# Fitting a minibinder to a response regulator

This site on a Bacteroidota response regulator posed a mixed chemical problem: a strongly acidic stretch of helix lay beside exposed leucine, isoleucine and proline side chains. A binder had to cover the greasy surface while leaving the carboxylates with water or a suitable partner.

Target sequence: MSAPVTCFLIDDDEDDQELFTLALKKVDPTLTCVVADDCGEALEKLRKEETFMPKYIFLDLNMPRMHGKQCLMELKKIARIEHIPIIIYSTSSELKDIQETKALGASDFLTKPPLISTLTNRLAKLLYDRPAA

The starting design, a helical minibinder of 64 residues: SMSLFEQFVPMMGELMDLAKNDESYQRYLRENPEAARAYEDDVKDFKILMKKKRKRKRRKRRKR

Folding the sequences together gives this model.
Amino acid sequence: MSAPVTCFLIDDDEDDQELFTLALKKVDPTLTCVVADDCGEALEKLRKEETFMPKYIFLDLNMPRMHGKQCLMELKKIARIEHIPIIIYSTSSELKDIQETKALGASDFLTKPPLISTLTNRLAKLLYDRPAA
Amino acid sequence: SMSLFEQFVPMMGELMDLAKNDESYQRYLRENPEAARAYEDDVKDFKILMKKKRKRKRRKRRKR
Repeated sequence: MSAPVTCFLIDDDEDDQELFTLALKKVDPTLTCVVADDCGEALEKLRKEETFMPKYIFLDLNMPRMHGKQCLMELKKIARIEHIPIIIYSTSSELKDIQETKALGASDFLTKPPLISTLTNRLAKLLYDRPAA
Repeated sequence: SMSLFEQFVPMMGELMDLAKNDESYQRYLRENPEAARAYEDDVKDFKILMKKKRKRKRRKRRKR
């Protein structure tokens, strides 16, 4: 039996965390979602837990204490996870944010859609290259 | 700026009102099964998320 695929969400908003987790389960109930409430927690986990290897990292830009662009730069310094795609997951749709985060090494930019069904479809396409059932 | 949840709640309120009171939206849902299915799922999930949010607020008040 293979290990479940893990998504790592870095987002400080409990309501948004619940919404993302619900959408992810609708895409595939075997997926595991691990959450960090801020970047410091996320960096500590990734630096200390060498067996923790999420398949995807979702990073919110608007977090207290450390802005998401700074967090992205710190994540990219961790050699062990260099191959793991970091997807920006933000309410922003500004071209500046999209361009800057891609220049900093983000693999993709996902603007948070306002409906769960829309989020579910976008996650299904991103993770499995198909629409949700 | 608004969080995703802060956008989701009023949008669902508007869609549910249209589904109850607006003939054009009701017809759209009848004529578009994929849209109707998405709407029904969103309503169900909205109720789940609102119930979870109310439980979190109650627990935070008790921790004072």

All structures and outcomes here were model predictions, so experiments might tell a different story. Each round mutated the best design so far, called the parent. Target residues are marked as such, and all others belong to the binder.

## The target's loop and the rim of the site

Round 1 combined Q7R and R27E. Q7, in helix 1, only grazed target T91 and P114, while R27, in helix 2, had no steady contact. The pair scored above the start and became the parent. R7 hydrogen-bonded to the backbone of target K112, and E27 stayed out of the interface. Arginine's longer reach may have helped, though neither mutation was tested alone.

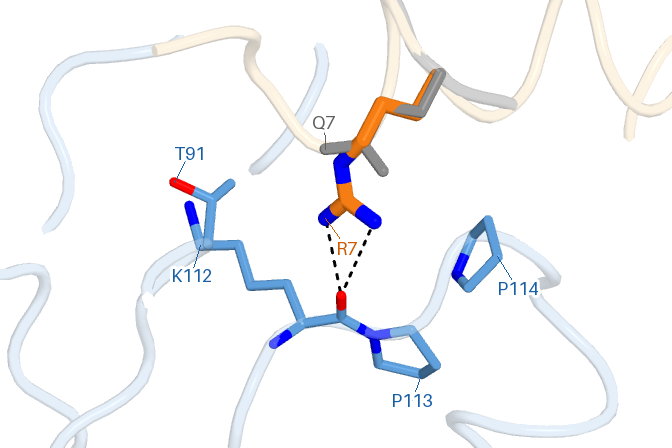
Q7R near target T91, K112, P113 and P114, with the old side chain gray, the new one orange and target residues blue. In every panel, a dashed line is a polar contact in that particular model; the text goes by what most predictions agree on, which may be fewer bonds.

Round 2 made D41S in helix 3, where the aspartate had brushed target K26. Predicted binding was about the same, and the parent stayed. The serine hydrogen-bonded to that lysine, but such a bond probably gained little in competition with water.

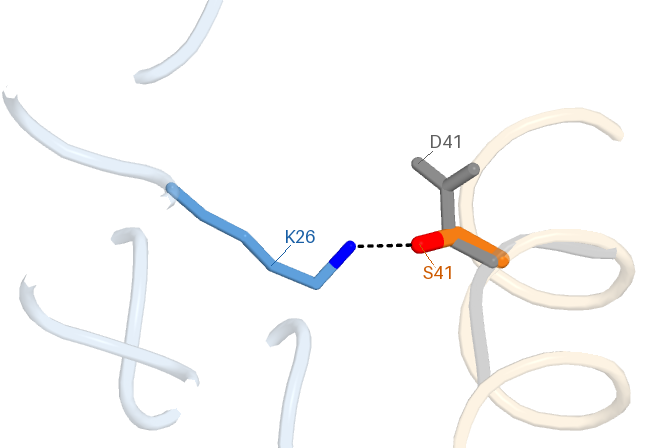
D41S beside target K26.

## The start of helix 1

Round 3 paired L4P with L49F. L4 had rested against target L19, K112 and P114, with a backbone hydrogen bond to target D16, while L49 in helix 3 lay on target E18, L19 and L22. The calculation strongly disfavored the variant, and the model could not place it reliably. Proline lacks an amide hydrogen and restricts the backbone, and phenylalanine may have been too bulky, so either could have been responsible.

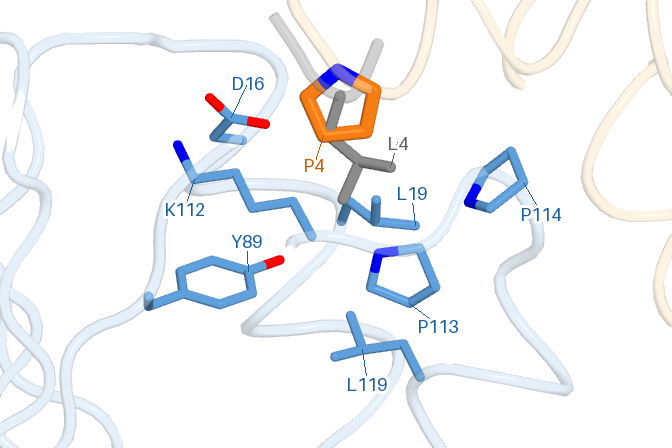
L4P among target residues including D16, L19, K112 and P114.

Round 4 tried F5W alone. F5 had contacted target D15 and L19, and its backbone hydrogen-bonded to target D16. By the model, the variant was more likely to bind, and it was carried forward. W5 kept the same contacts, while M12 settled onto target L115 and L49 drew away from target L19 and L22. The larger ring may have adjusted how the helices sat, but its own contacts did not explain the gain.

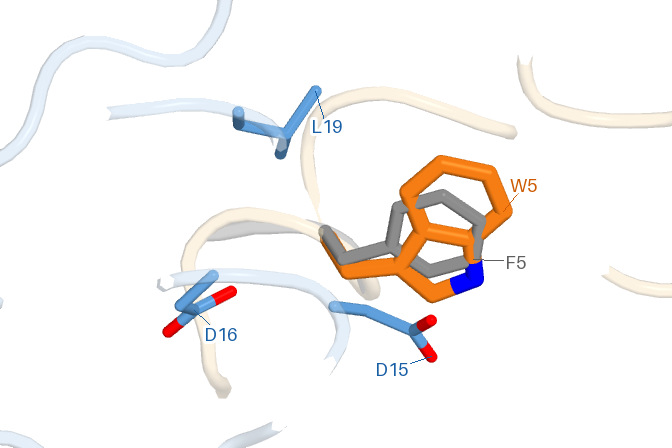
F5W next to target D15, D16 and L19.

Round 5 introduced L4P and W5E, replacing neighbors that both touched target L19 and made backbone hydrogen bonds to target D16. This variant scored far below the parent and had no dependable bound position. Besides the proline's constraint, a likely problem was trading an aromatic ring for a carboxylate beside target D15 and D16.

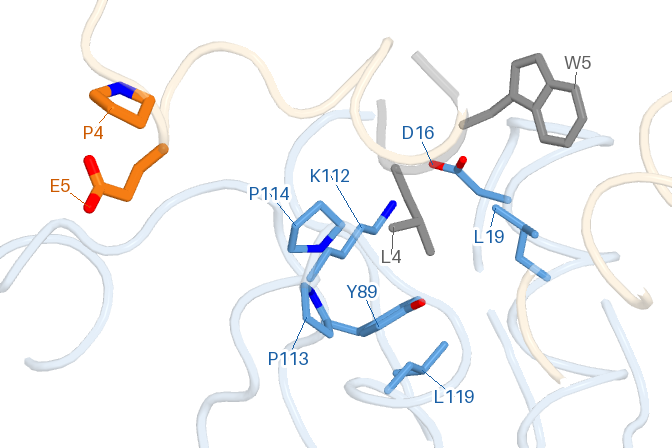
L4P and W5E laid onto the parent's pose, near target D16, L19, K112 and P114.

Round 6 tested L4Q with D41E. L4 still sat between target L19 and the loop, and D41 had no regular partner. The score hardly moved, so neither mutation was kept. Q4 retained much of the leucine's packing and added hydrogen bonds to target Y89 and the backbone of target P113, while E41 formed a salt bridge with target K26. The new bonds may only have repaid the cost of removing water from polar groups.

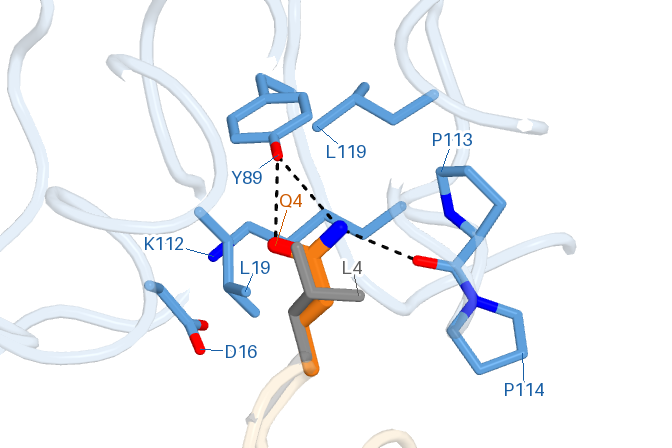
L4Q with nearby target residues, including D16, L19, Y89 and P113.

## In and around the hydrophobic patch

Round 7 made P10A in helix 1 and F46S in helix 3, where neither original residue consistently touched the target. Predicted binding was much stronger, and this became the parent. A10 made no contact, and S46 only skimmed target I116. Packing shifted elsewhere, with L49 regaining target L19, and the backbone hydrogen bonds to target D16 disappeared.

These contacts did not account for so large a gain. Removing a proline may have regularized helix 1, or losing the phenylalanine may have let the helices settle differently, but the two effects were never separated.

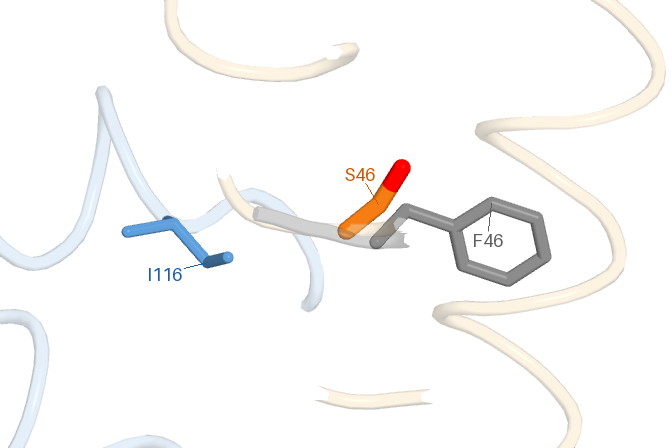
F46S near target I116.

Round 8 combined L4E and L49I. L4 had lain against target D16, L19, K112 and P114, and L49 against target E18, L19, L22 and I116. The result was far inferior by the score, with no convincing complex. Because glutamine had been tolerated at position 4, negative charge near target D16 was a plausible cause, although the β-branched isoleucine could also have fitted poorly.

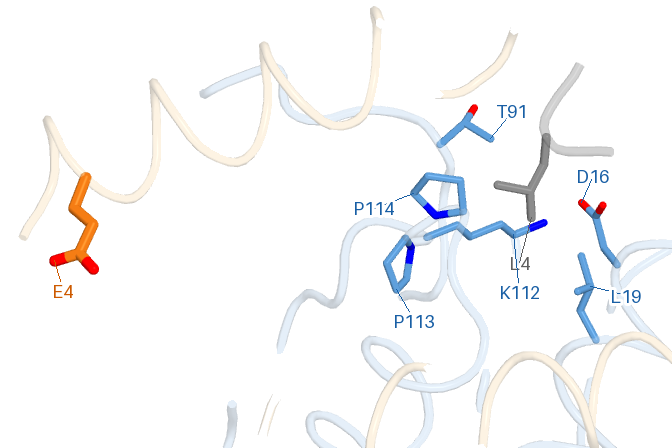
L4E superimposed on the parent's pose, near target D16, L19, K112 and P114.

Round 9 brought E40R and D41E to helix 3. E40 had no lasting contact, and D41 lightly touched target K26. The calculation had no real preference, and the parent remained. E41 again formed a salt bridge with the lysine, while R40 found no partner, suggesting that this edge contributed little.

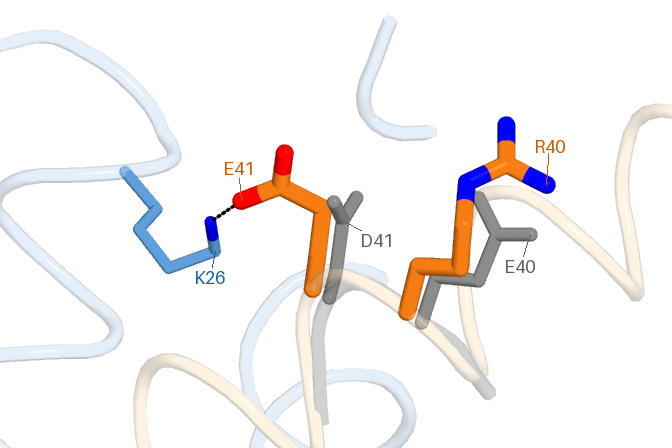
D41E and E40R with target K26.

Round 10 coupled D41E with the reversion R7Q. In this parent, R7 only grazed target K112 and P114, as D41 did target K26. The variant scored about level and was not kept. Q7 brushed target P114, and E41 made its usual salt bridge. Arginine at position 7 thus seemed dispensable here, unless the two mutations offset each other.

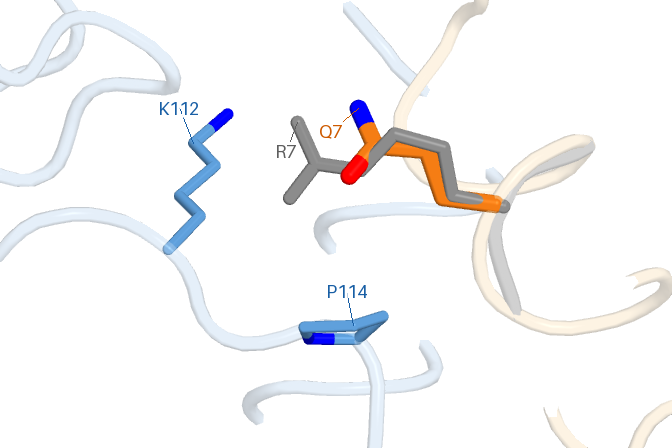
R7Q beside target K112 and P114.

Round 11 made F8L and L49A. F8 had covered target L19, P114 and I116 from helix 1, while L49 met target E18, L19, L22 and I116 from helix 3. The model judged this variant much less likely to bind and gave it no trustworthy placement. Shrinking both side chains probably left the shared hydrophobic surface poorly covered, though the share due to each was unknown.

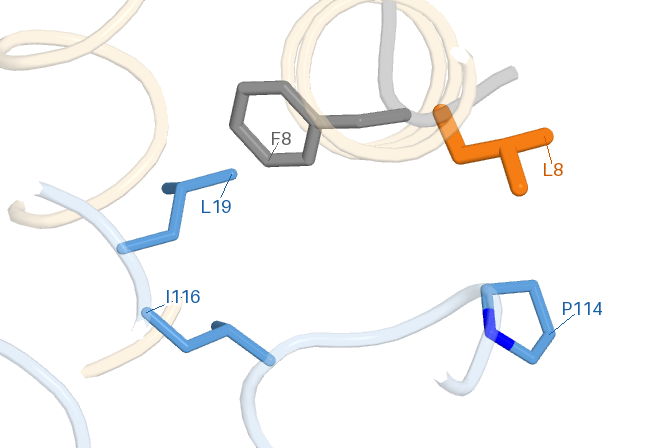
F8L against target L19, P114 and I116.

## Along helix 1

Round 12 tried G13K, at a position with no steady target contact. Predicted binding was essentially unchanged, and the glycine stayed. The lysine did not engage the target either, which probably explained the indifference. M12 lost its contact with target L115 at no evident cost.

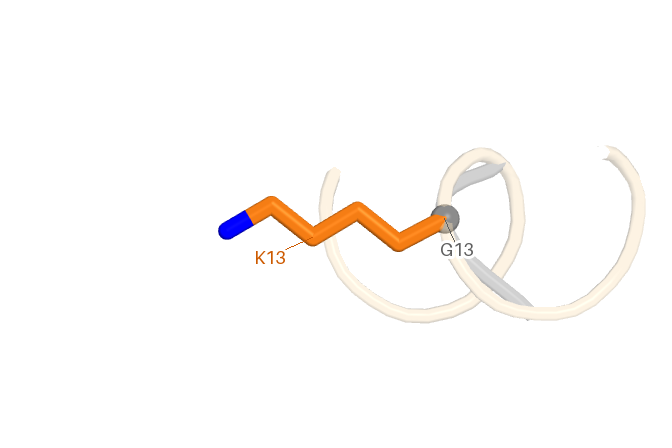
G13K, with no target residue close enough to draw.

Round 13 joined L4I to M12A. L4 had touched target D16, L19, K112 and P114, and M12 had leaned on target L115. The pair scored far below the parent. I4 exchanged target P114 for P113 and recovered the backbone hydrogen bond, A12 scarcely reached target L115, and several helix 3 contacts were lost. Branching at position 4 or lost bulk at position 12 may have shifted the binder, although round 12 suggested that the methionine's contact alone was not decisive.

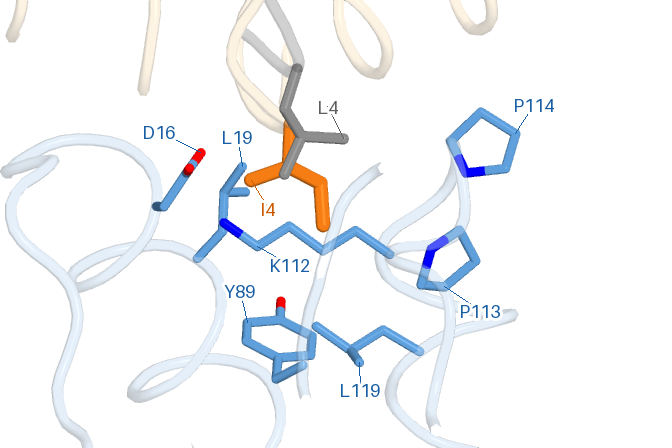
L4I amid target residues including D16, L19, P113 and P114.

## Charged and polar contacts of helix 3

Round 14 made W5A and K60E. W5 had rested on target D15, and K60 had formed a salt bridge with target E14. Predicted binding was much weaker. A5 still touched target D15, but E60 now put negative charge next to target E14. Repulsion and the loss of aromatic bulk were both reasonable explanations.

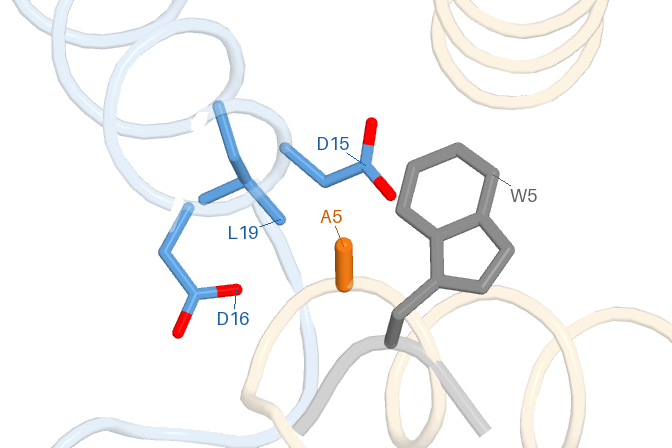
W5A near target D15, D16 and L19.

Round 15 combined D41G with D42R. D41 had only brushed target K26, whereas D42 hydrogen-bonded to both the backbone and side chain of target S117. The variant was heavily disfavored by the calculation, and no reliable complex emerged. Position 41 had tolerated other changes, so suspicion fell on the arginine, which cannot accept hydrogen bonds as aspartate does. Glycine could also have loosened the helix.

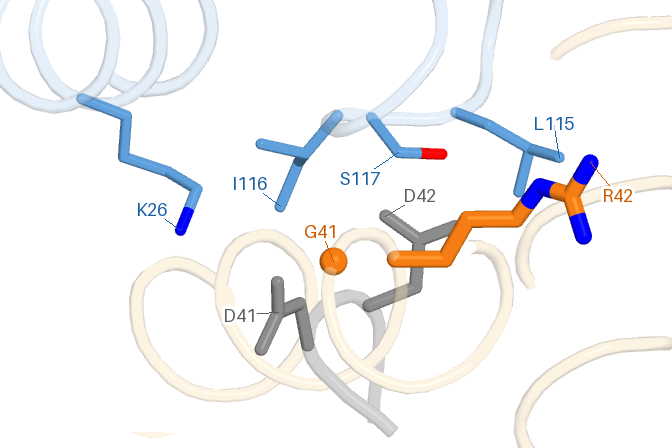
D42R and D41G laid onto the parent's pose, with target K26, L115, I116 and S117.

Round 16 tested R56Y alone, replacing an arginine that formed salt bridges with target E14, D15 and E18. By the score, it was far inferior to the parent. The tyrosine held no steady contact, presumably because a neutral ring could not replace a positive group amid clustered carboxylates.

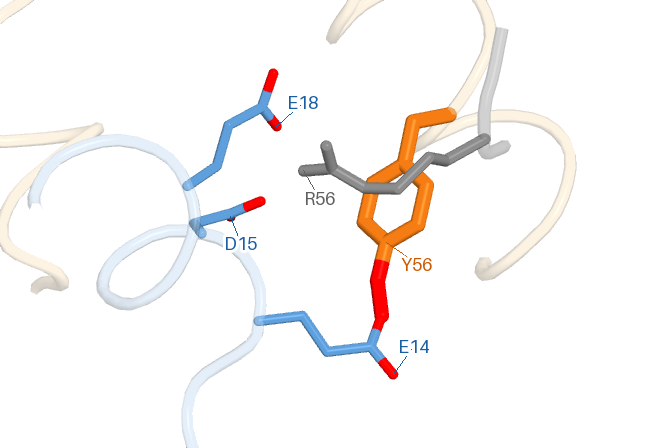
R56Y with target E14, D15 and E18.

Round 17 made K53Q, where the lysine had lain against target D15 and formed a salt bridge with it. The variant was much less likely to bind, by the model. Q53 still touched and hydrogen-bonded to that aspartate, while K60 lost its salt bridge to target E14. Since the local contact survived, the missing charge was the likeliest cause.

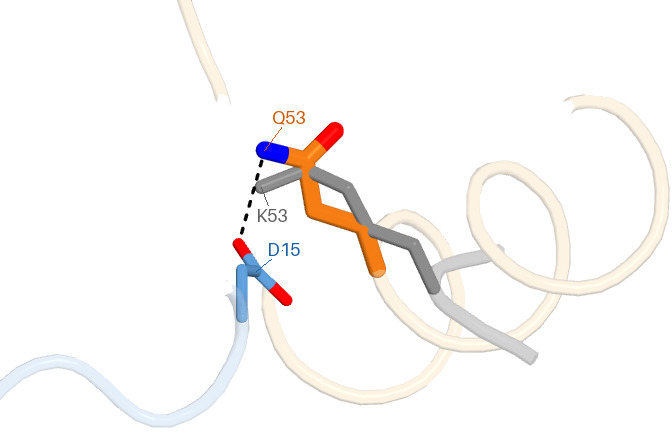
K53Q beside target D15.

## What this target wants from a binder

The best design came from round 7 and scored far above the start, with a confidently predicted interface. It carried F5W, Q7R, P10A, R27E and F46S.

Final sequence: SMSLWERFVAMMGELMDLAKNDESYQEYLRENPEAARAYEDDVKDSKILMKKKRKRKRRKRRKR

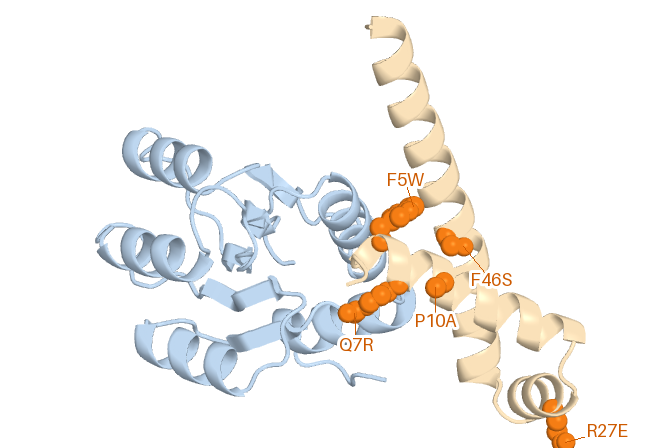
The final complex, with the target pale blue, the binder pale orange and side chains that differ from the start as orange spheres.

The predictions favored hydrophobic cover for target L19, L22, P114 and I116, supplied by L4, F8 and L49, with M11, M12 and L15 lying on target L115. Tryptophan was preferred to phenylalanine at position 5. The largest gain came from A10 and S46 together, which hardly met the target, so positions outside the interface also deserved attention.

Opposite target E14, D15 and E18, the model favored a positive face made of K52, K53, R56 and K60, with the clearest evidence for K53 and R56. The best design also kept D42 as a hydrogen-bond acceptor for target S117, and D45 paired with target K26. Extra polar bonds from position 41 brought no evident benefit.

The clearest thing to avoid, by the predictions, was removing the charge at 53 or 56. Other warnings came only from paired mutations: acidic residues at 4, 5 or 60, proline or isoleucine at 4, arginine at 42, smaller side chains at 5, 8 or 12, and replacement of the leucine at 49.